A binder for this type II toxin-antitoxin system RelE/ParE family toxin, from Gammaproteobacteria, has to reconcile several kinds of chemistry in a small area. The site combines a helix carrying both acidic and basic side chains, a strand with oily residues beside an arginine, and a loop near the end of the chain. Here, a 126-residue nanobody was varied against that surface one substitution at a time. All structures and outcomes below came from a computational model, so they are plausible predictions that remain untested by experiment.

Target sequence: MKPVRFLETARDDVRREKHYYRRISPDLAKQFQHALEIAVKSAATQPLAMQVIENEIRRWPLNTFPHGVLYRNEDDFILVLAVFHPKQAPERWQSLPRT

Starting nanobody: EVQLVESGGGLVQAGGSLRLFCAASGFSVGYNKMAWLRQAPGKRREWVADISSEGITEYADSVKDRFTISRDNAKNTVSLQMNSLKPEDTAIYFCARVFRIVDWGFRVLEQTKDYWGQGTQVTVSS

Folding the sequences together gives this model.
Amino acid sequence: MKPVRFLETARDDVRREKHYYRRISPDLAKQFQHALEIAVKSAATQPLAMQVIENEIRRWPLNTFPHGVLYRNEDDFILVLAVFHPKQAPERWQSLPRT
Amino acid sequence: EVQLVESGGGLVQAGGSLRLFCAASGFSVGYNKMAWLRQAPGKRREWVADISSEGITEYADSVKDRFTISRDNAKNTVSLQMNSLKPEDTAIYFCARVFRIVDWGFRVLEQTKDYWGQGTQVTVSS
Repeated sequence: MKPVRFLETARDDVRREKHYYRRISPDLAKQFQHALEIAVKSAATQPLAMQVIENEIRRWPLNTFPHGVLYRNEDDFILVLAVFHPKQAPERWQSLPRT
Repeated sequence: EVQLVESGGGLVQAGGSLRLFCAASGFSVGYNKMAWLRQAPGKRREWVADISSEGITEYADSVKDRFTISRDNAKNTVSLQMNSLKPEDTAIYFCARVFRIVDWGFRVLEQTKDYWGQGTQVTVSS
């Protein structure tokens, strides 16, 4: 399993989505966190399993939630760029850093 | 194409106020950490303030309580309200997009700044 690193803004995505689900129920927020951890771990274990969608960015879908983990396979780690809901504006990830 | 354009600089007497604006194109300021930096003559460029995608603000000690960074997502702009200006605030002010890389514990491992504009001159006379 490759080491995992995050853009700080991807952490902000996680906080925002957890807060949204926590308002519905604390249990749903925990389920979201668990689904996220599984998706990130899967991407770190098989970083090339998903096809590149754009700019070397790959998407790993969460179980039971519509979100995807947007990540890039770097030499020594995977970089999580965003935790993206499919109905969010496209510019959220169009200008993510390339390095 | 990514661009940042700073404006609102000028000449002001000590104790006065100015409001700087940063207009962004090619990306959304609301999804990014944005910062103001400044460079006084003969000095290194220094960080002034930043605002996270969540709206969390941080300030350099030298400007704390006098400057306020804010963001307008609808206009895709970042602002810096500068009050109680001092001669030492004289500098060219730059807007930047900041990328930080963190670990699982959210400790900052790396930071880069991206896409600088031309800057806007602020001159504070005594």

Residues are numbered sequentially along each chain, without an antibody numbering scheme. Each design was built from and compared with the reference, meaning the best design up to that point.

The first design made the substitution R97N in the nanobody's CDR3, where Arg97 hydrogen-bonded to the backbone of target Ser95. The predicted effect was negative. No reliable placement of the complex emerged, so its contacts could not be read, though asparagine may have been too short to keep that bond.

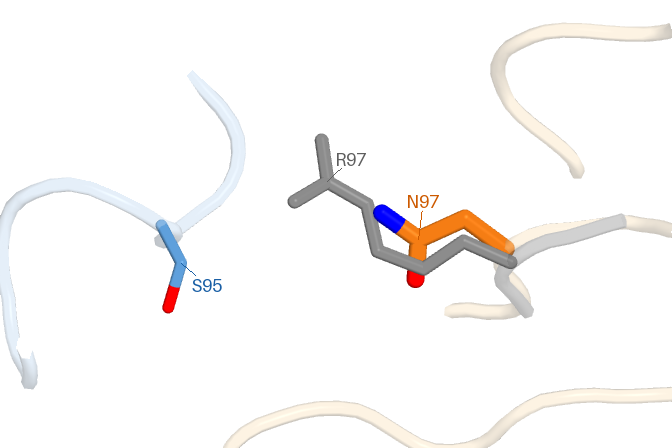
R97N beside target Ser95, with the old side chain in gray, the new one in orange and target residues in blue. Each close-up shows one of several predicted models, with close polar atoms joined by dashes; some don't hold up in repeat predictions, and the text doesn't count them.

F99E replaced a CDR3 ring that rested against target Pro97. Predicted affinity hardly moved, and the reference stayed. Glu99 lay against target Leu7 instead, perhaps trading one modest contact for another.

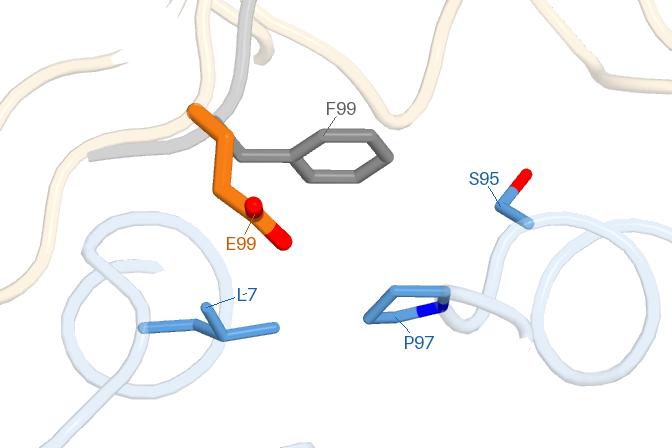
F99E with target Leu7, Ser95 and Pro97.

In CDR1, K33R altered a lysine that formed a salt bridge with target Glu8. Predicted affinity increased sharply, and this design became the reference. Arg33 paired with the same glutamate. Its longer reach and flat guanidinium group may have offered better hydrogen-bonding geometry to the carboxylate.

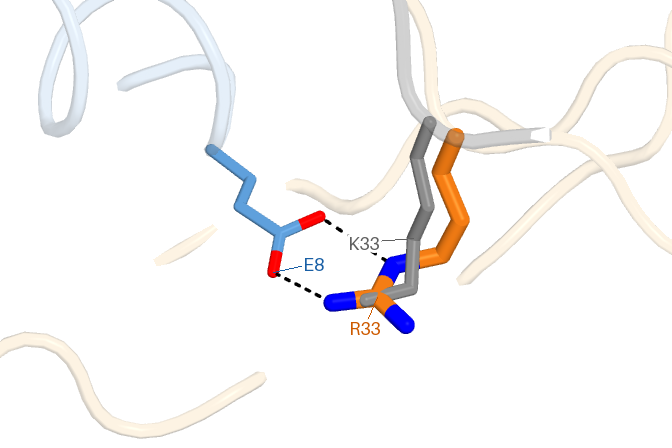
K33R next to target Glu8.

E54D shortened a CDR2 glutamate that made a salt bridge with target Arg15 while pressing against the like-charged target Asp12. The change was predicted to be harmless, but offered no gain and was left behind. Asp54 kept both the attractive and the repulsive neighbor, which probably left the balance intact.

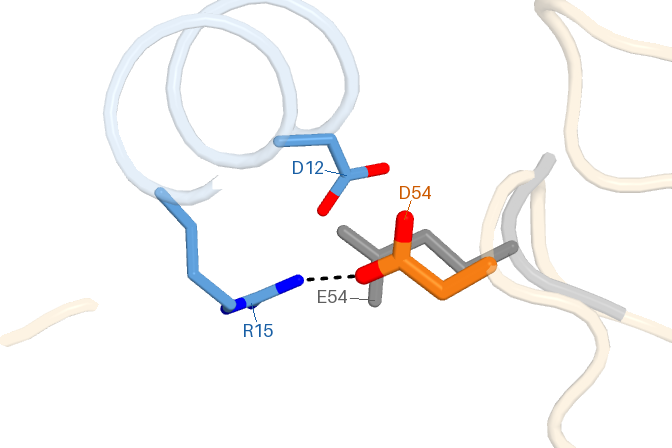
E54D with target Asp12 and Arg15.

Leu109 in CDR3 leaned on target Arg5, and L109I swapped it for its isomer. The predicted effect was neutral, so leucine stayed. Ile109 met the same arginine, suggesting that this contact was indifferent to where the side chain branched.

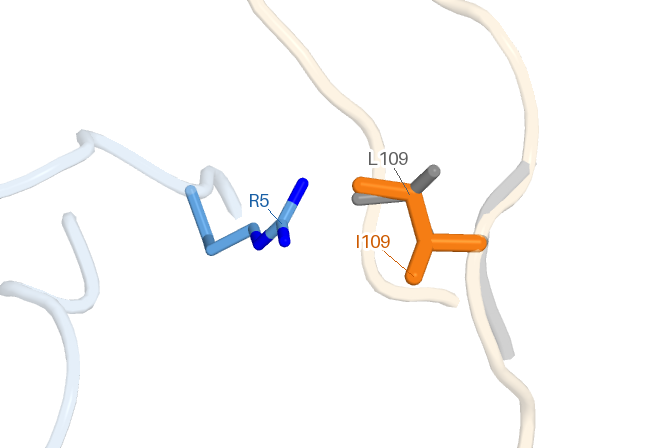
L109I alongside target Arg5.

S53G removed a CDR2 hydroxyl that hydrogen-bonded to target Asp12. Predicted affinity was essentially unchanged, and the reference held. Gly53 had no consistent contact with the target, and a bond from binder Asn32 to target Ser95 also disappeared. These bonds may have added little, as often happens when water can supply equivalent partners.

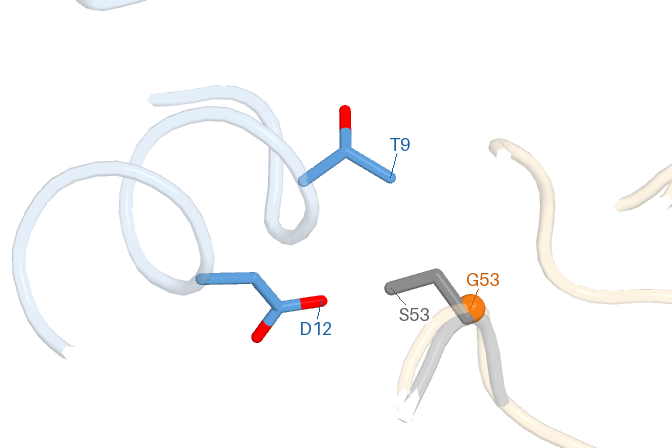
S53G near target Thr9 and Asp12.

The next design, W104F, shrank a CDR3 aromatic that sat on the target's hydrophobic Val4, Phe6 and Val40. It was predicted to be harmless, without displacing the reference. Phe104 touched only Phe6, while binder Asn32 shifted its hydrogen bond to the backbone of target Ser95. Contact with Phe6 may have been the most useful part of the tryptophan's footprint.

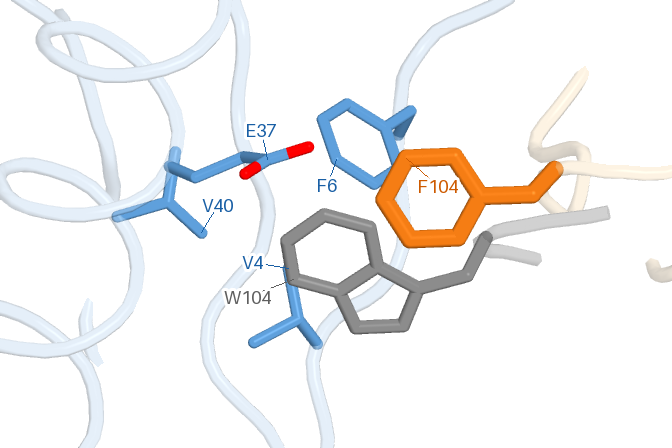
W104F among target Val4, Phe6, Glu37 and Val40.

F99V returned to the CDR3 phenylalanine lying on target Pro97. The predicted effect was strongly positive, and Val99 joined Arg33 in the reference. Valine still touched Pro97, and the backbone of binder Gly26 replaced Asn32 as a hydrogen-bond partner of target Ser95. A compact nonpolar residue may have let this target loop settle more comfortably. Glutamate had brought no gain in the starting design, so simply removing the ring was probably not enough.

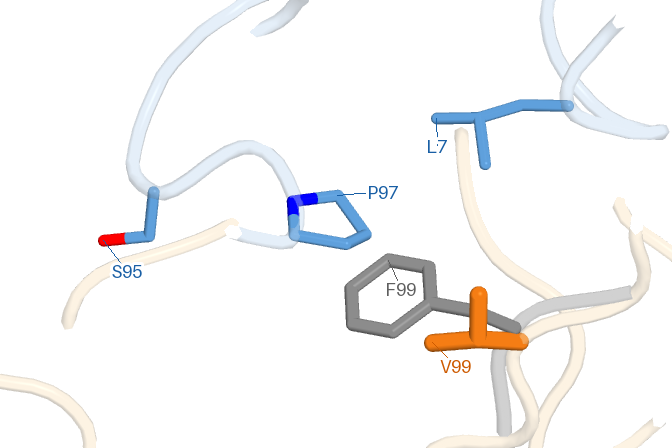
F99V with target Leu7, Ser95 and Pro97.

R97G stripped away the CDR3 side chain that reached the backbone of target Ser95. Predicted affinity decreased steeply, and arginine was retained. Gly97 made no lasting target contact. Binder Gly26 lost its bond to Ser95 and binder Val99 left target Pro97, although binder Tyr31 now touched Ser95. Together with the asparagine result, this suggested that the long arginine helped position the target loop. Glycine may also have loosened the base of CDR3.

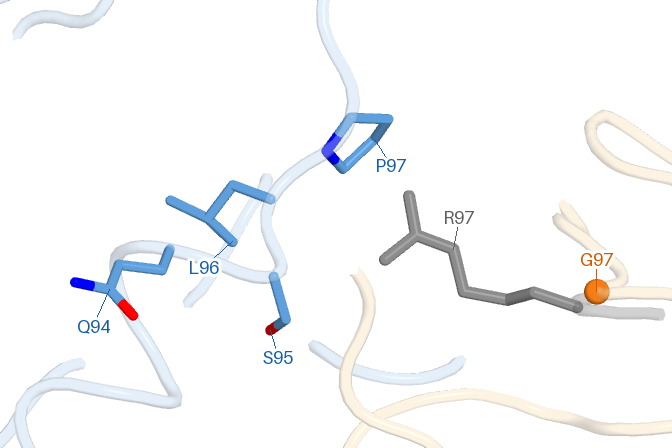
R97G beside target Gln94, Ser95, Leu96 and Pro97.

Ile101 in CDR3 nestled against Arg5 and Leu79 on the target's strands, and I101A cut it back to a methyl group. This was predicted to be very harmful and was dropped. Ala101 merely grazed target Phe6 and Leu7, probably leaving a gap. Binder Gly26 and Val99 also lost their contacts with the target loop, while binder Ser28 and Tyr31 picked up target Ser95.

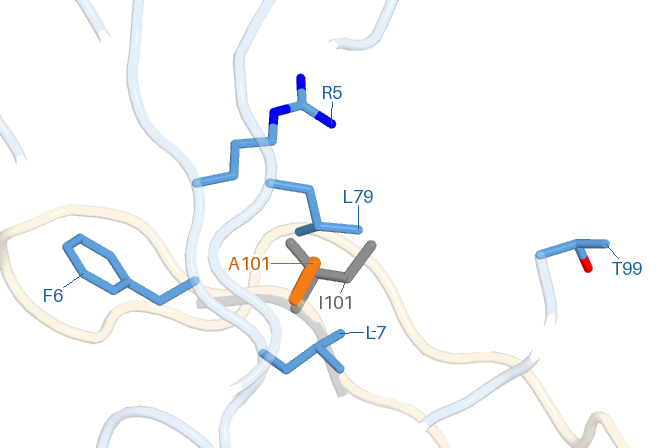
I101A with target Arg5, Phe6, Leu7, Leu79 and Thr99.

W104Y revisited the CDR3 tryptophan, which in this reference covered target Val4, Phe6, Glu37 and Val40 and hydrogen-bonded through its backbone to target Arg11. The predicted effect was negligible, and tryptophan remained. Tyr104 kept only Val4 and Phe6. As with phenylalanine, a smaller aromatic that still reached Phe6 appeared sufficient.

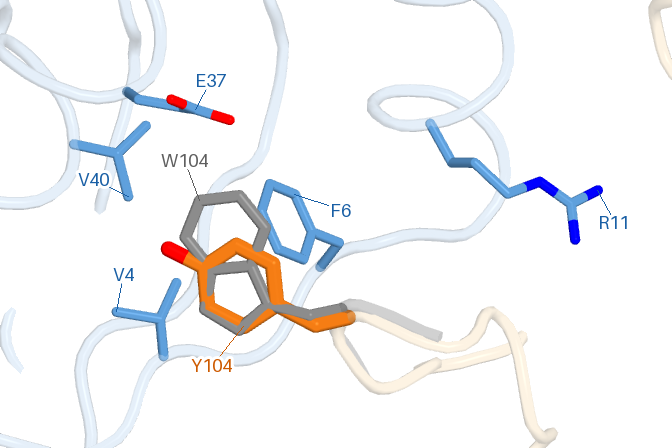
W104Y among target Val4, Phe6, Arg11, Glu37 and Val40.

F106D put an acid in place of a CDR3 ring that lay against target Arg11. The substitution was predicted to be helpful and was carried into the reference. Asp106 preserved that contact and formed salt bridges with target Arg11 and Arg15. These arginines sit about one helical turn apart, and a carboxylate likely complemented their shared positive charge better than a neutral ring did.

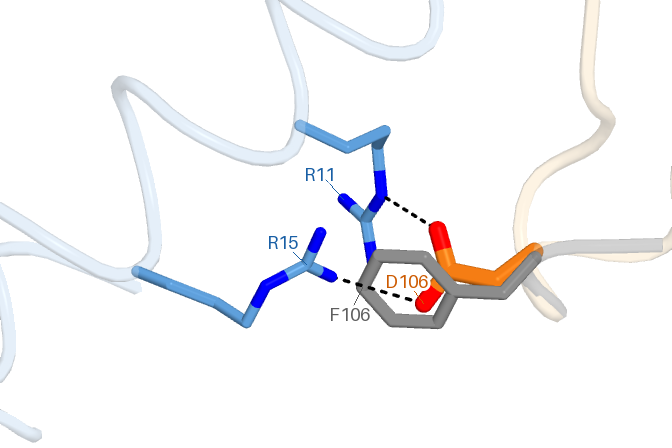
F106D facing target Arg11 and Arg15.

I101F enlarged the CDR3 isoleucine that touched target Arg5 and Leu79. Predicted affinity decreased, leaving the reference in place. Phe101 kept Leu79 but exchanged Arg5 for target Leu7. Binder Gly26 and Arg97 lost their bonds to target Ser95, which binder Ser28 and Tyr31 contacted instead, and binder Glu110 gained a salt bridge with target Arg5. With both alanine and phenylalanine disfavored, this position seemed to need a hydrophobic group of intermediate size.

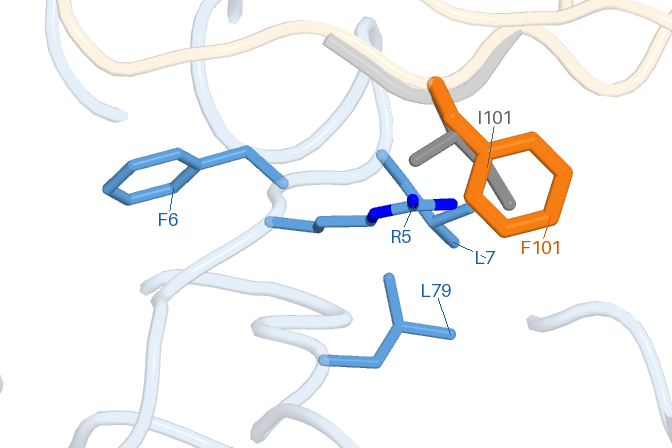
I101F with target Arg5, Phe6, Leu7 and Leu79.

R100W changed a CDR3 arginine that engaged target Glu8 through close packing, a salt bridge and a hydrogen bond between their backbones. The predicted effect was strongly negative, and the design was set aside. The modelled arrangement was too uncertain to assign new contacts. Tryptophan cannot form the salt bridge, and its bulk may also have disturbed the backbone pairing.

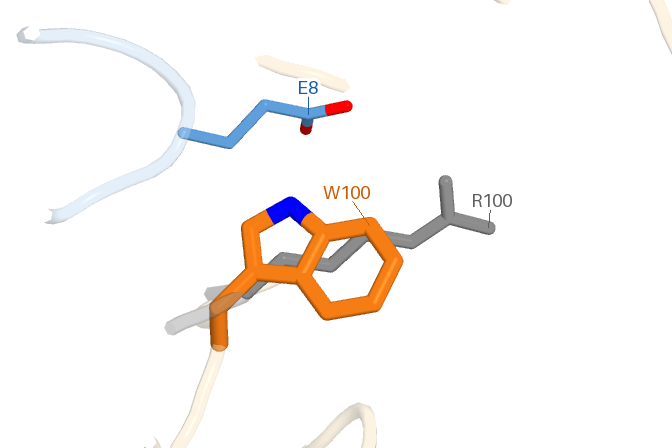
R100W laid onto the reference's pose, next to target Glu8.

Asp103 in CDR3 only brushed target Phe6 and Arg11 before D103T replaced it. The change was predicted to be harmful, so aspartate stayed. Thr103 made the same faint contacts, and binder Gly26 lost its bond to target Ser95. The local contacts did not explain the result, though aspartate might have supported the shape of the CDR3 turn.

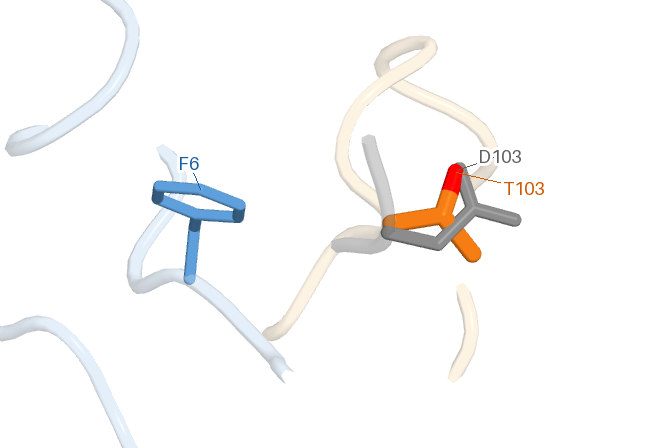
D103T near target Phe6.

S28Q lengthened a CDR1 serine that rested against target Glu91. Predicted affinity stayed about level, and serine was kept. Gln28 touched the same glutamate, apparently finding no use for its extra reach.

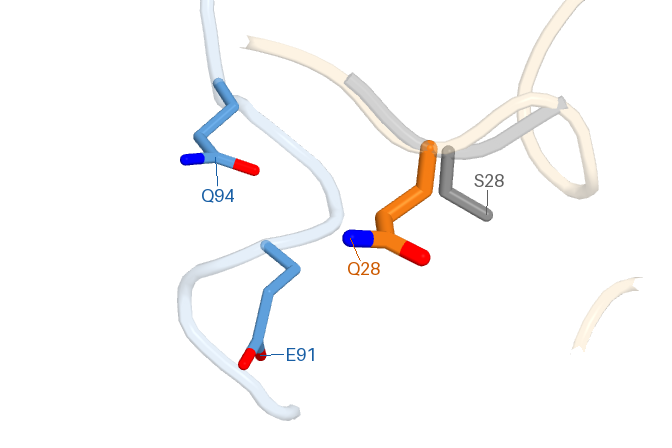
S28Q with target Glu91 and Gln94.

The best design overall combined K33R, F99V and F106D. Its predicted affinity was far higher than that of the starting nanobody, and its interface was modelled with confidence.

Final sequence: EVQLVESGGGLVQAGGSLRLFCAASGFSVGYNRMAWLRQAPGKRREWVADISSEGITEYADSVKDRFTISRDNAKNTVSLQMNSLKPEDTAIYFCARVVRIVDWGDRVLEQTKDYWGQGTQVTVSS

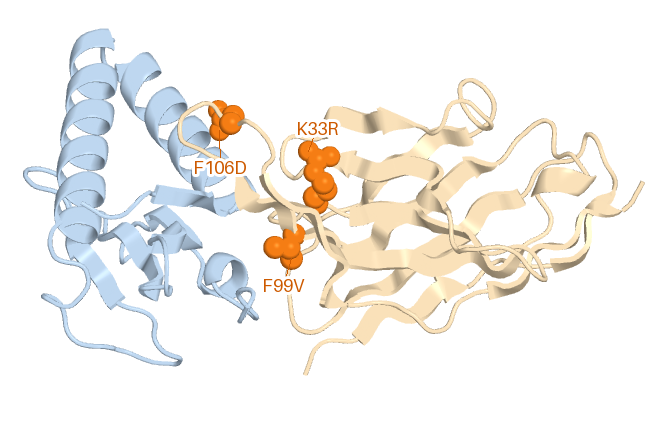
The whole final complex, with the target in pale blue, the binder in pale orange and the side chains changed by K33R, F99V and F106D as orange spheres.

The predictions favored a binder that matched the target helix charge by charge. Binder Arg33 and Arg100 both paired with target Glu8, with arginine preferred over lysine at 33, while binder Asp106 answered target Arg11 and Arg15. Along the target's strands, the favored arrangement was a medium-sized hydrophobic residue, binder Ile101, flanked by backbone bonds from binder Arg100 and Val102 to target Glu8 and Phe6. At the target loop, it was the long binder Arg97 reaching Ser95 and the compact binder Val99 against Pro97.

Binder position 104 accepted each aromatic tried, and positions 28, 53, 54 and 109 tolerated the substitutions made there. The predictions argued against shortening Arg97, putting a bulky neutral ring at 100, making 101 much smaller or larger, and assuming that a residue with little target contact, such as binder Asp103, was free to change.